The target was a carrier domain-containing protein from Lactobacillaceae.

Target sequence: MMNHTLDFLKNKLLDLGIEEEEIQENSTLAELMLDSTEKVDITLAIKEEFGVTVSLDDDNLTLLKLAKIIDGGQKNE

Starting nanobody, numbered sequentially along the chain: DVQLVESGGGLVQPGGSLRLSCAASESIAGIRAIAWYRQGPGEQRELVAVIWSSGGTKYADSVKGRFTISRDNAKNMVYLLMSNLRPEDTAVYYCNRGPNSPWGQGTQVTVSS

Structure prediction before any mutation:
């Protein structure tokens, strides 16, 4: 089941030009081949949408784990 | 779908050089990123180098300073220039758009005296 946070991440990755078949819950940031500019763009988009600051420096981070971090962070404020 | 075909592998002595080619069936100008991967005997596939459509590049630490990835949009080609080759560079080399895209046959590189 895709939640709102995973759907947001998927749509952002599609907008960056990443092919849909490459975007899976278990996809790591390394597997998506995100460059540093793209990581900054994603980080800013997450902050704007969810009010959460996250780090994308861990290339082993999966999209599912990232979504959980975002969801867990939203309870501040 | 875009097909990528690897070529240019062979047997080379330590310290030697080799250039691998990745030929695309369609224009690469619109492809965001193309990467070289390699898989040695009994090993997991590893990312070697990435080139983005912006011209940016990234390399695995094990090949920095020895390998150069490049792209030629007019010829629909991506290249991997490998210099100062070592026995541990022995692998089947693949080019691909990501790990969930179809894999080609690869091209064997063997570094041995």
């Amino acid at each position: 089941m895709m939640n709102h946070t995973l759907d947001f991440l998927k749509n952002k990755l599609l907008d960056l030009g990443i092919e849909e078949e490459e975007i899976q819950e278990n996809s790591t940031l390394a597997e998506l081949m995100l460059d540093s500019t793209e990581k900054v763009d994603i980080t800013l988009a997450i902050k704007e949408e969810f009010g959460v600051t996250v780090s994308l420096d861990d290339d082993n981070l999966t999209l599912l784990k990232l979504a959980k971090i975002i969801d867990g962070g939203q309870k501040n404020e | 779908d875009v097909q990528l075909v690897e070529s240019g592998g062979g047997l080379v002595q330590p310290g030697g050089s080799l250039r691998l080619s990745c030929a695309a069936s369609e224009s690469i100008a619109g492809i965001r990123a193309i990467a070289w991967y390699r898989q040695g005997p009994g090993e997991q596939r590893e990312l070697v180098a990435v080139i983005w459509s912006s011209g940016g590049t990234k390399y695995a630490d094990s090949v920095k300073g020895r390998f150069t990835i490049s792209r030629d949009n007019a010829k629909n080609m991506v290249y991997l220039l490998m210099s100062n080759l070592r026995p541990e560079d022995t692998a089947v080399y693949y080019c691909n758009r990501g790990p969930n895209s179809p894999w080609g046959q690869g091209t064997q590189v063997t570094v041995s005296s």

Everything said here about structures and binding comes from computed predictions, not measurements.

## Variant 1: R32K/K58P/N100E

In the binder's CDR1, R32 lay against target G17 and I18, hydrogen-bonded to the backbone of target L32 and M33, and formed a salt bridge with target E38. K58, in CDR2, paired with target D59, while N100, in CDR3, hydrogen-bonded to target E22. With all three swapped, predicted affinity decreased sharply, and no reliable pose emerged. Losing a salt bridge and bringing an acid next to E22 could both have hurt, but their effects could not be separated.

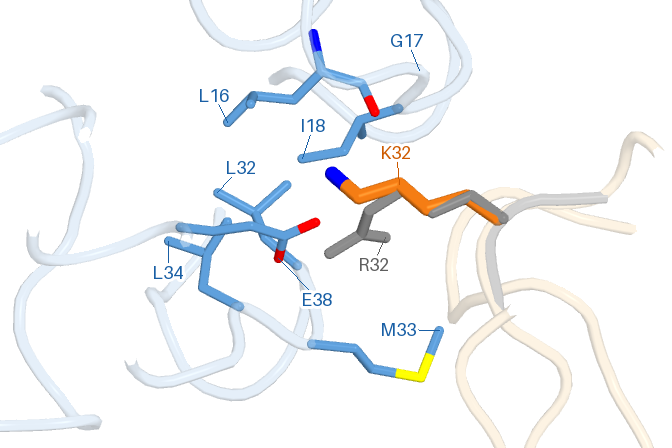
R32K near target I18, M33 and E38, with the variant laid onto the earlier pose, the old side chain gray, the new one orange and target residues blue. Only one of the repeated predictions is pictured each time, with dashes for its possible hydrogen bonds; the discussion ignores those that don't recur across predictions.

## Variant 2: R32K

The starting design remained the reference, and this time only R32, the partner of target E38, was swapped. That was predicted to destabilize the complex severely, leaving the binding mode uncertain. Positive charge alone was evidently insufficient: arginine's guanidinium can donate hydrogen bonds in several directions, a network that lysine's single amino group probably could not reproduce.

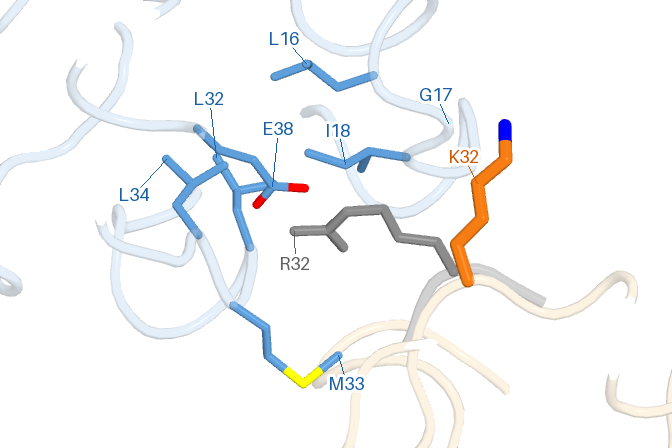
R32K overlaid on the earlier pose, beside target L32, M33 and E38.

## Variant 3: G98R

G98, in the binder's CDR3, only grazed target E22 and M33. Predicted affinity decreased with arginine there, and the binder could not be placed with confidence. A positive charge might seem suited to this acidic surface, but the loop may have needed glycine's small size or backbone freedom.

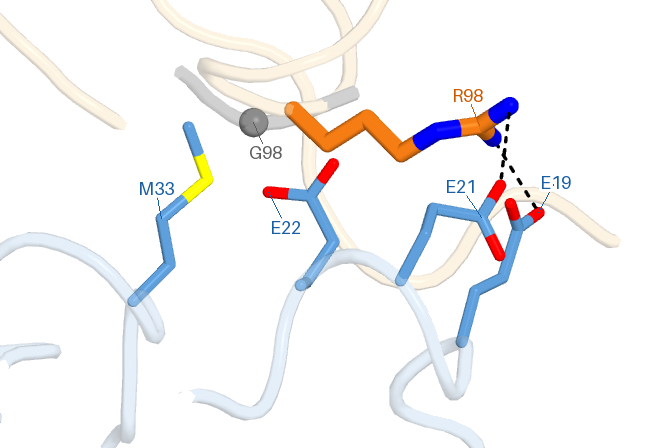
G98R with target E19, E21, E22 and M33.

## Variant 4: I31L/W52F/S101G

Binder I31, in CDR1, had no lasting target contact. W52, in CDR2, rested on target M33 and D35 and hydrogen-bonded to the M33 backbone, and S101, in CDR3, hydrogen-bonded to target E22. The combination was predicted to destabilize the complex and gave no dependable pose. Phenylalanine lacks the indole NH and glycine lacks the hydroxyl, so lost hydrogen bonds were a plausible cause.

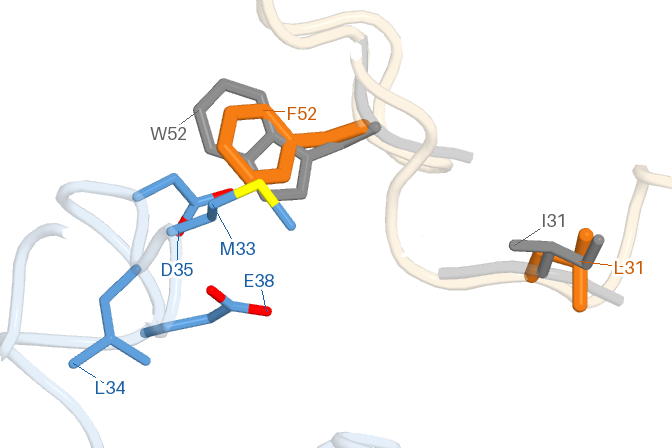
W52F and I31L with target M33, L34, D35 and E38.

## Variant 5: N100D

Binder N100 held target E22 through both backbone and side chain. Turning its amide into an acid caused a large decrease in predicted affinity, with no convincing pose. The shape had hardly changed, so the likely causes were a lost hydrogen-bond donor and repulsion from the target's glutamates.

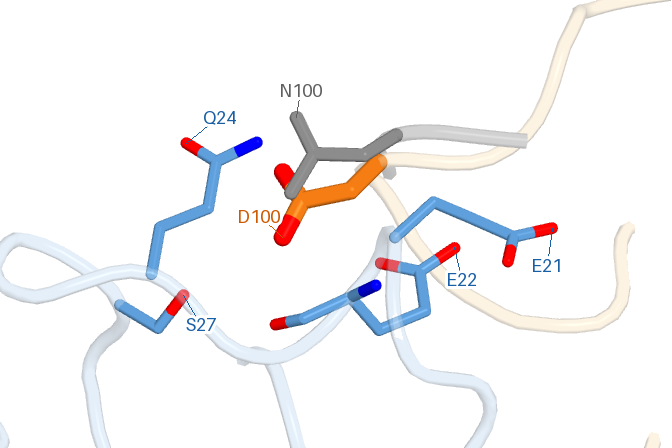
N100D placed on the earlier pose, near target E21, E22 and Q24.

## Variant 6: V50I

V50, in the binder's CDR2, sat against target M33. Predicted affinity increased with isoleucine, and this variant became the reference. I50 touched the same methionine. Its extra methylene probably filled the hydrophobic contact more snugly while keeping valine's branched shape.

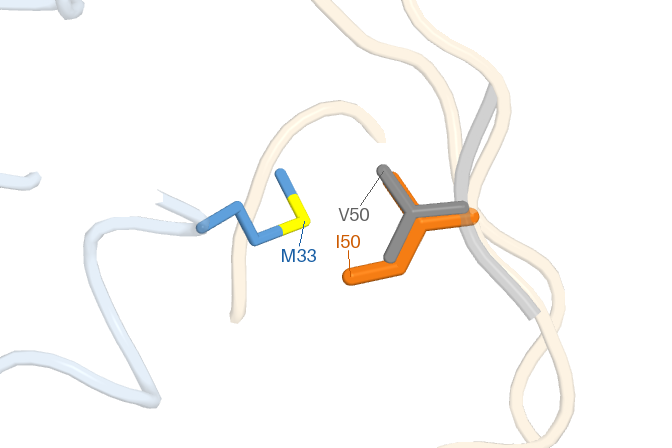
V50I beside target M33.

## Variant 7: I34M/W52F/K58N

Binder I34, in CDR1, made no steady contact, whereas W52 engaged target M33 and D35, and K58 paired with target D59. These swaps were predicted to destabilize the complex greatly relative to the new reference, and the pose was unresolved. Removing both the indole donor and the lysine's charge may explain this, though no swap could be blamed individually.

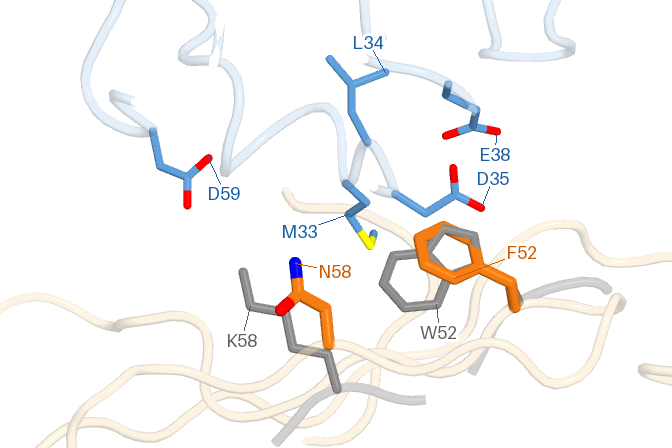
W52F and K58N with target M33, D35 and D59.

## Variant 8: N100Q

In the reference, binder N100 leaned on target E22 and made a backbone hydrogen bond to it. Lengthening the side chain by one carbon decreased predicted affinity steeply, and no trustworthy pose was found. Glutamine is neutral, so charge could not be the whole story at this position; the placement of the amide probably mattered too.

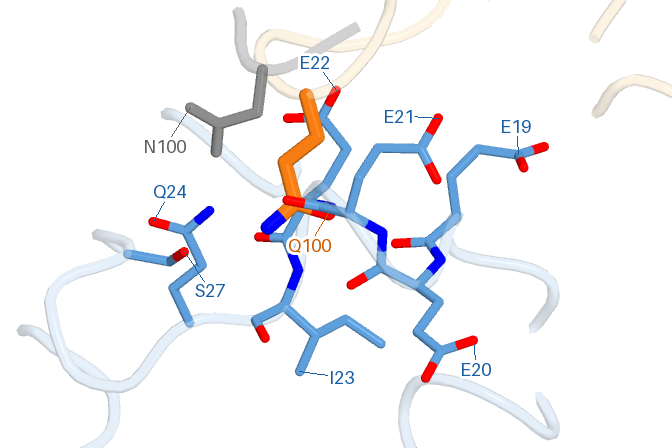
N100Q superimposed on the earlier pose, among target E21, E22 and Q24.

## Variant 9: I50P/W52T/G98N

All three binder positions faced target M33: I50 and W52 pressed against it, and G98 brushed both it and target E22. Strong destabilization was predicted, with no clear binding mode. Proline may have distorted the strand at position 50, and threonine offered far less surface than tryptophan, so the pocket around the methionine may have been lost.

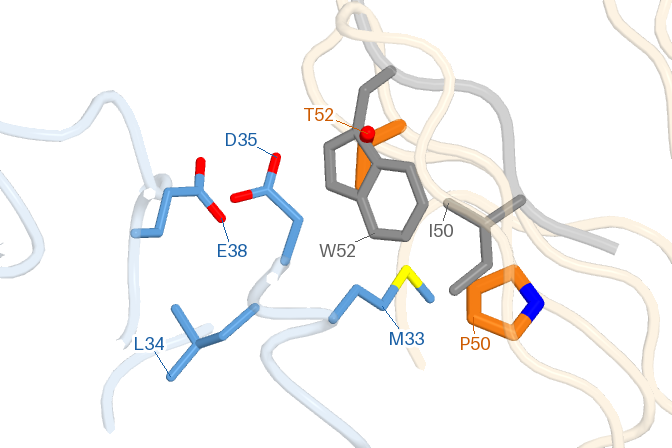
W52T and I50P near target M33, L34 and D35.

## Variant 10: I31L/I50V/G56S

Of these binder residues, only I50 touched the target consistently, at M33; I31 and CDR2's G56 did not. Predicted affinity decreased. V50 still met M33, while L31 and S56 found no steady partners. Since variant 6 had compared valine and isoleucine directly, the return to valine was the likeliest cause.

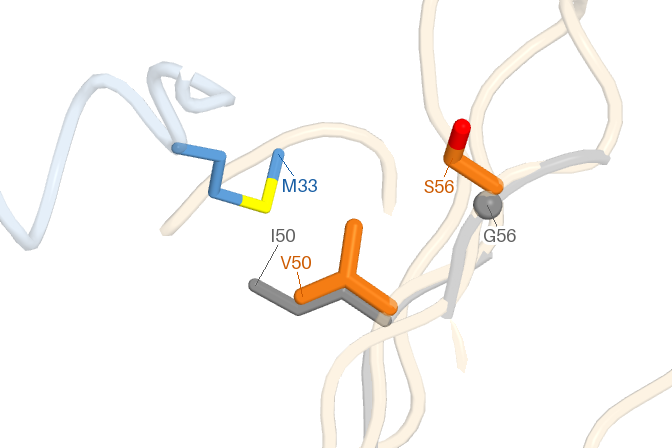
I50V and G56S with target M33.

## Variant 11: P99Y

P99, in the binder's CDR3, lay against target E31. Tyrosine in its place was predicted to destabilize the complex substantially. Y99 made a backbone hydrogen bond to target E22 and binder W52 gained contact with target L34, but position 99 no longer touched E31. The gains apparently could not make up for that loss, or for the rigidity proline gave the loop.

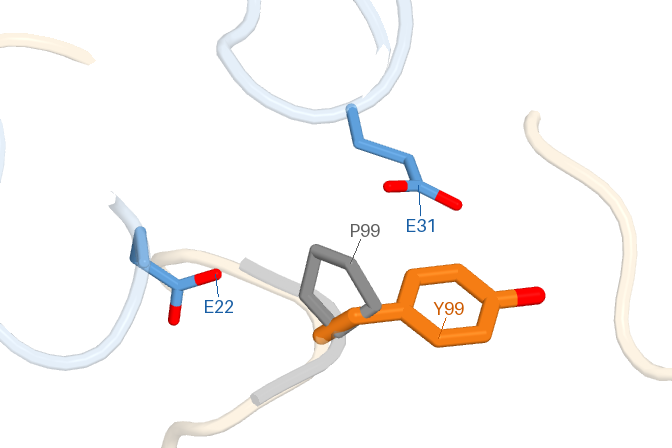
P99Y with target E22 and E31.

## Variant 12: A33P/N100W/S101E

Binder A33, in CDR1, just reached target M33, while N100 and S101 both hydrogen-bonded to target E22. A large decrease in predicted affinity followed, and the pose became uncertain. E101 could have repelled E22, but the proline or the bulky tryptophan might equally have been responsible.

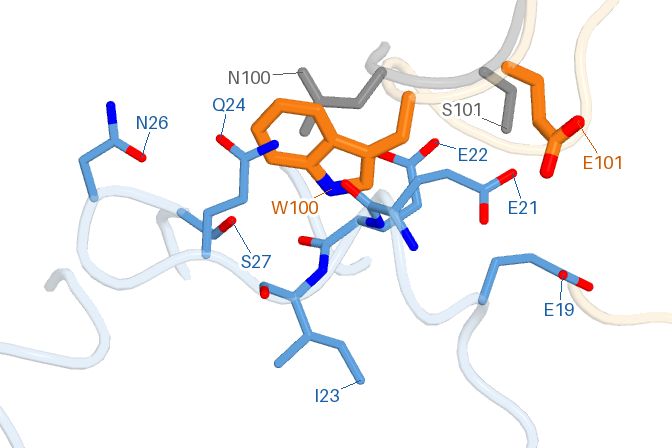
N100W and S101E laid onto the earlier pose, near target E21, E22 and Q24.

## Variant 13: G98Y/N100K/S101Y

These swaps covered the part of CDR3 facing target E22, which G98 skimmed and N100 and S101 hydrogen-bonded. They were predicted to destabilize the complex. The binder adopted a different pose, with Y98 against target G17 and neither K100 nor Y101 in steady contact. Because the pose had shifted, this said little about how each side chain would fit the original site.

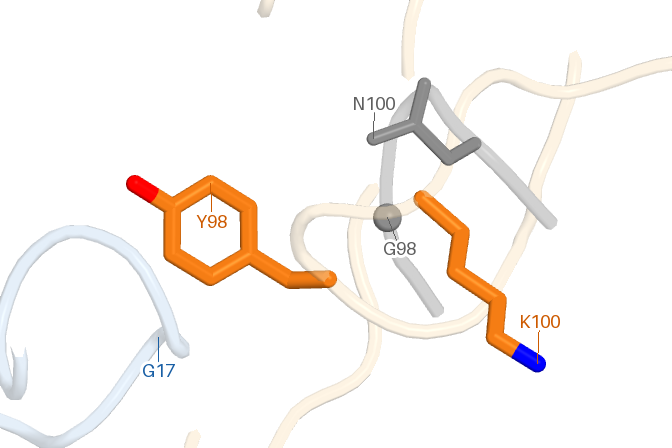
N100K and G98Y with target G17, the old binder laid onto the new pose.

## Variant 14: I50M/W52F/S101L

Binder I50 and W52 both contacted target M33, and S101 bonded to target E22. Predicted affinity decreased dramatically, without a credible pose. The new side chains were all hydrophobic, and none could donate a hydrogen bond as tryptophan and serine can. Every variant carrying W52F had fared poorly, though always alongside other swaps.

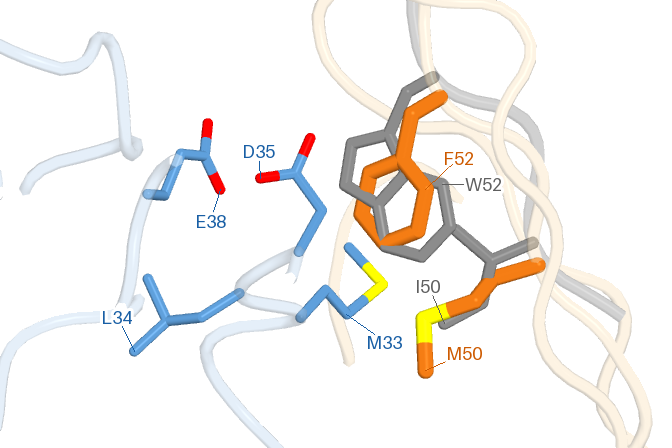
W52F and I50M around target M33, L34 and D35.

## Variant 15: S101A

Binder S101 hydrogen-bonded to target E22 through both its backbone and its hydroxyl. Removing the hydroxyl was predicted to destabilize the complex. A101 kept the backbone bond and lost the other, suggesting that a side-chain donor helped to hold this glutamate.

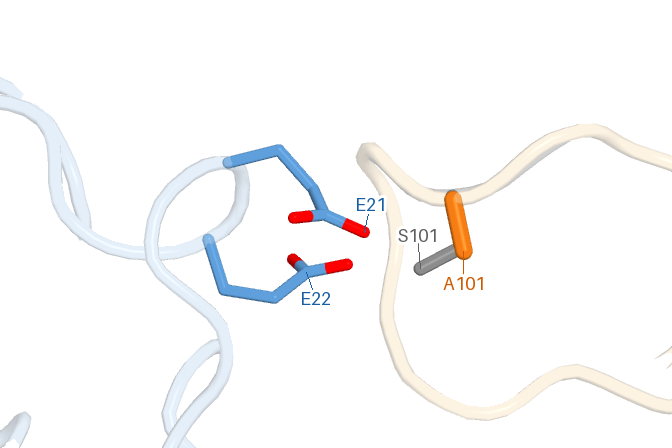
S101A beside target E21 and E22.

## Variant 16: R32M/R97K/N100S

In the reference, binder R32 contacted target I18, L32, M33 and E38. R97, in CDR3, formed a salt bridge with target E19, and N100 rested on target E22. Predicted affinity showed a major decrease, and no pose stood out. Methionine could not supply R32's polar bonds, a likely problem given variant 2, but the other swaps were never tested alone.

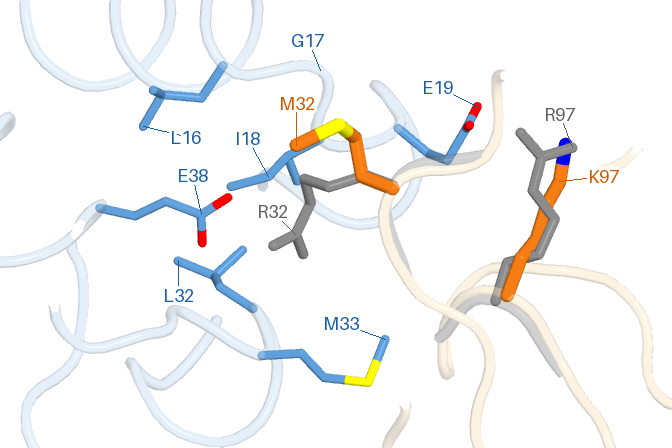
R32M and R97K overlaid on the earlier pose, with target I18, E19, M33 and E38.

## Variant 17: I50F

Binder I50 nestled against target M33. An aromatic ring there was predicted to destabilize the complex heavily, leaving the binder's placement in doubt. The step from valine to isoleucine had helped, but phenylalanine was probably too large or the wrong shape for the space.

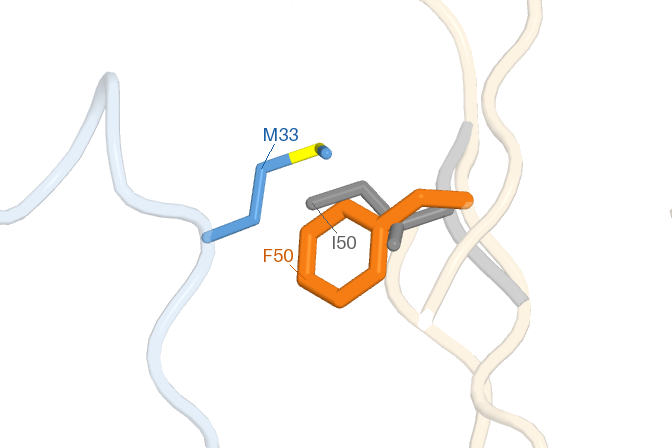
I50F superimposed on the earlier pose, next to target M33.

## Variant 18: S101G

Here binder S101, a hydrogen-bond partner of target E22, lost its whole side chain. Predicted affinity decreased. Like alanine, G101 retained only the backbone bond, again pointing to the value of a side-chain donor.

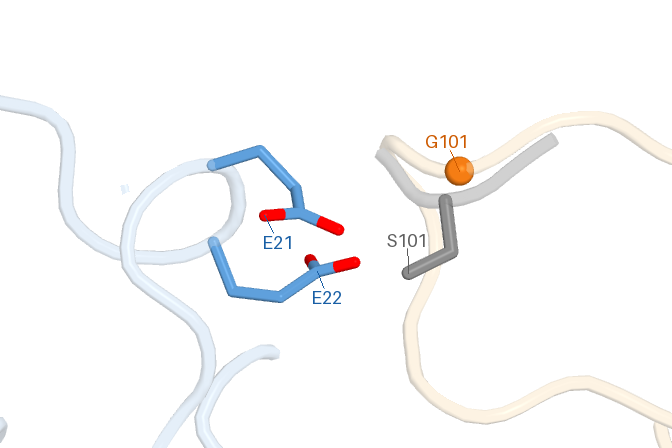
S101G beside target E21 and E22.

## Variant 19: S54Y/N100Y/S101H

S54, in the binder's CDR2, made only glancing contact with target D35, while N100 and S101 bonded to target E22. Predicted affinity increased greatly, and this variant became the reference. Y54 hydrogen-bonded to D35. Y100 kept the backbone bond to E22 and lay against both E22 and target Q24. H101 preserved the backbone and side-chain bonds to E22 while packing against it and target E19 and E21. The rings probably helped by adding contact surface without sacrificing hydrogen bonds, although no single swap could be credited.

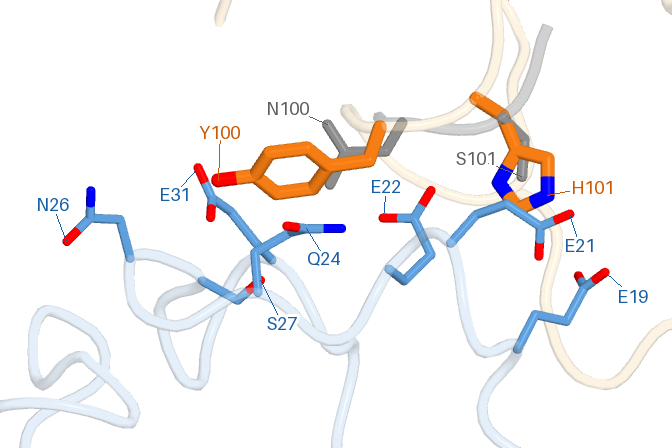
N100Y and S101H with target E19, E21, E22 and Q24.

## What the predictions favored

The best design was variant 19, carrying V50I/S54Y/N100Y/S101H. It had a confidently modelled interface and far higher predicted affinity than the start.

Final sequence: DVQLVESGGGLVQPGGSLRLSCAASESIAGIRAIAWYRQGPGEQRELVAIIWSYGGTKYADSVKGRFTISRDNAKNMVYLLMSNLRPEDTAVYYCNRGPYHPWGQGTQVTVSS

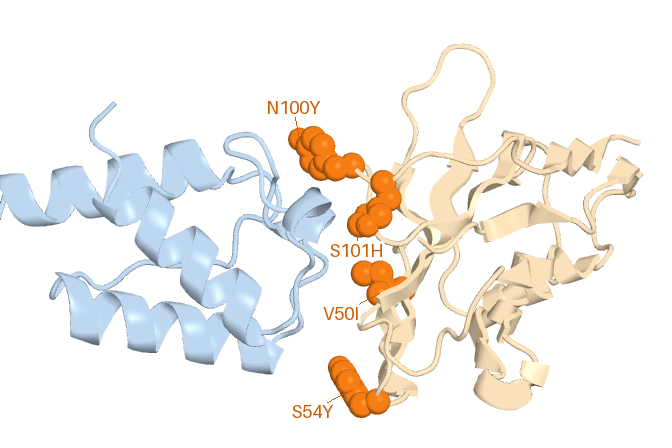
The final complex, with the target pale blue, the binder pale orange and side chains differing from the start as orange spheres.

The predictions favored a snug hydrophobic fit around target M33, provided by binder A33, I50 and W52. Isoleucine suited position 50 better than valine or phenylalanine, and tryptophan at 52 added a hydrogen bond to the target's backbone.

Around that methionine, the acidic surface called for well-placed positive charges and donors. Binder R32 paired with target E38 and could not be replaced by lysine. R97 met target E19, K58 met target D59 and Y54 reached target D35, though these three were never varied alone. At target E22, the predictions favored backbone bonds from binder positions 100 and 101 plus a side-chain donor at 101, best realized by Y100 and H101 in combination with Y54.

They argued against acids facing E22, glutamine at binder position 100, alanine or glycine at 101, and bulky replacements for G98 or P99.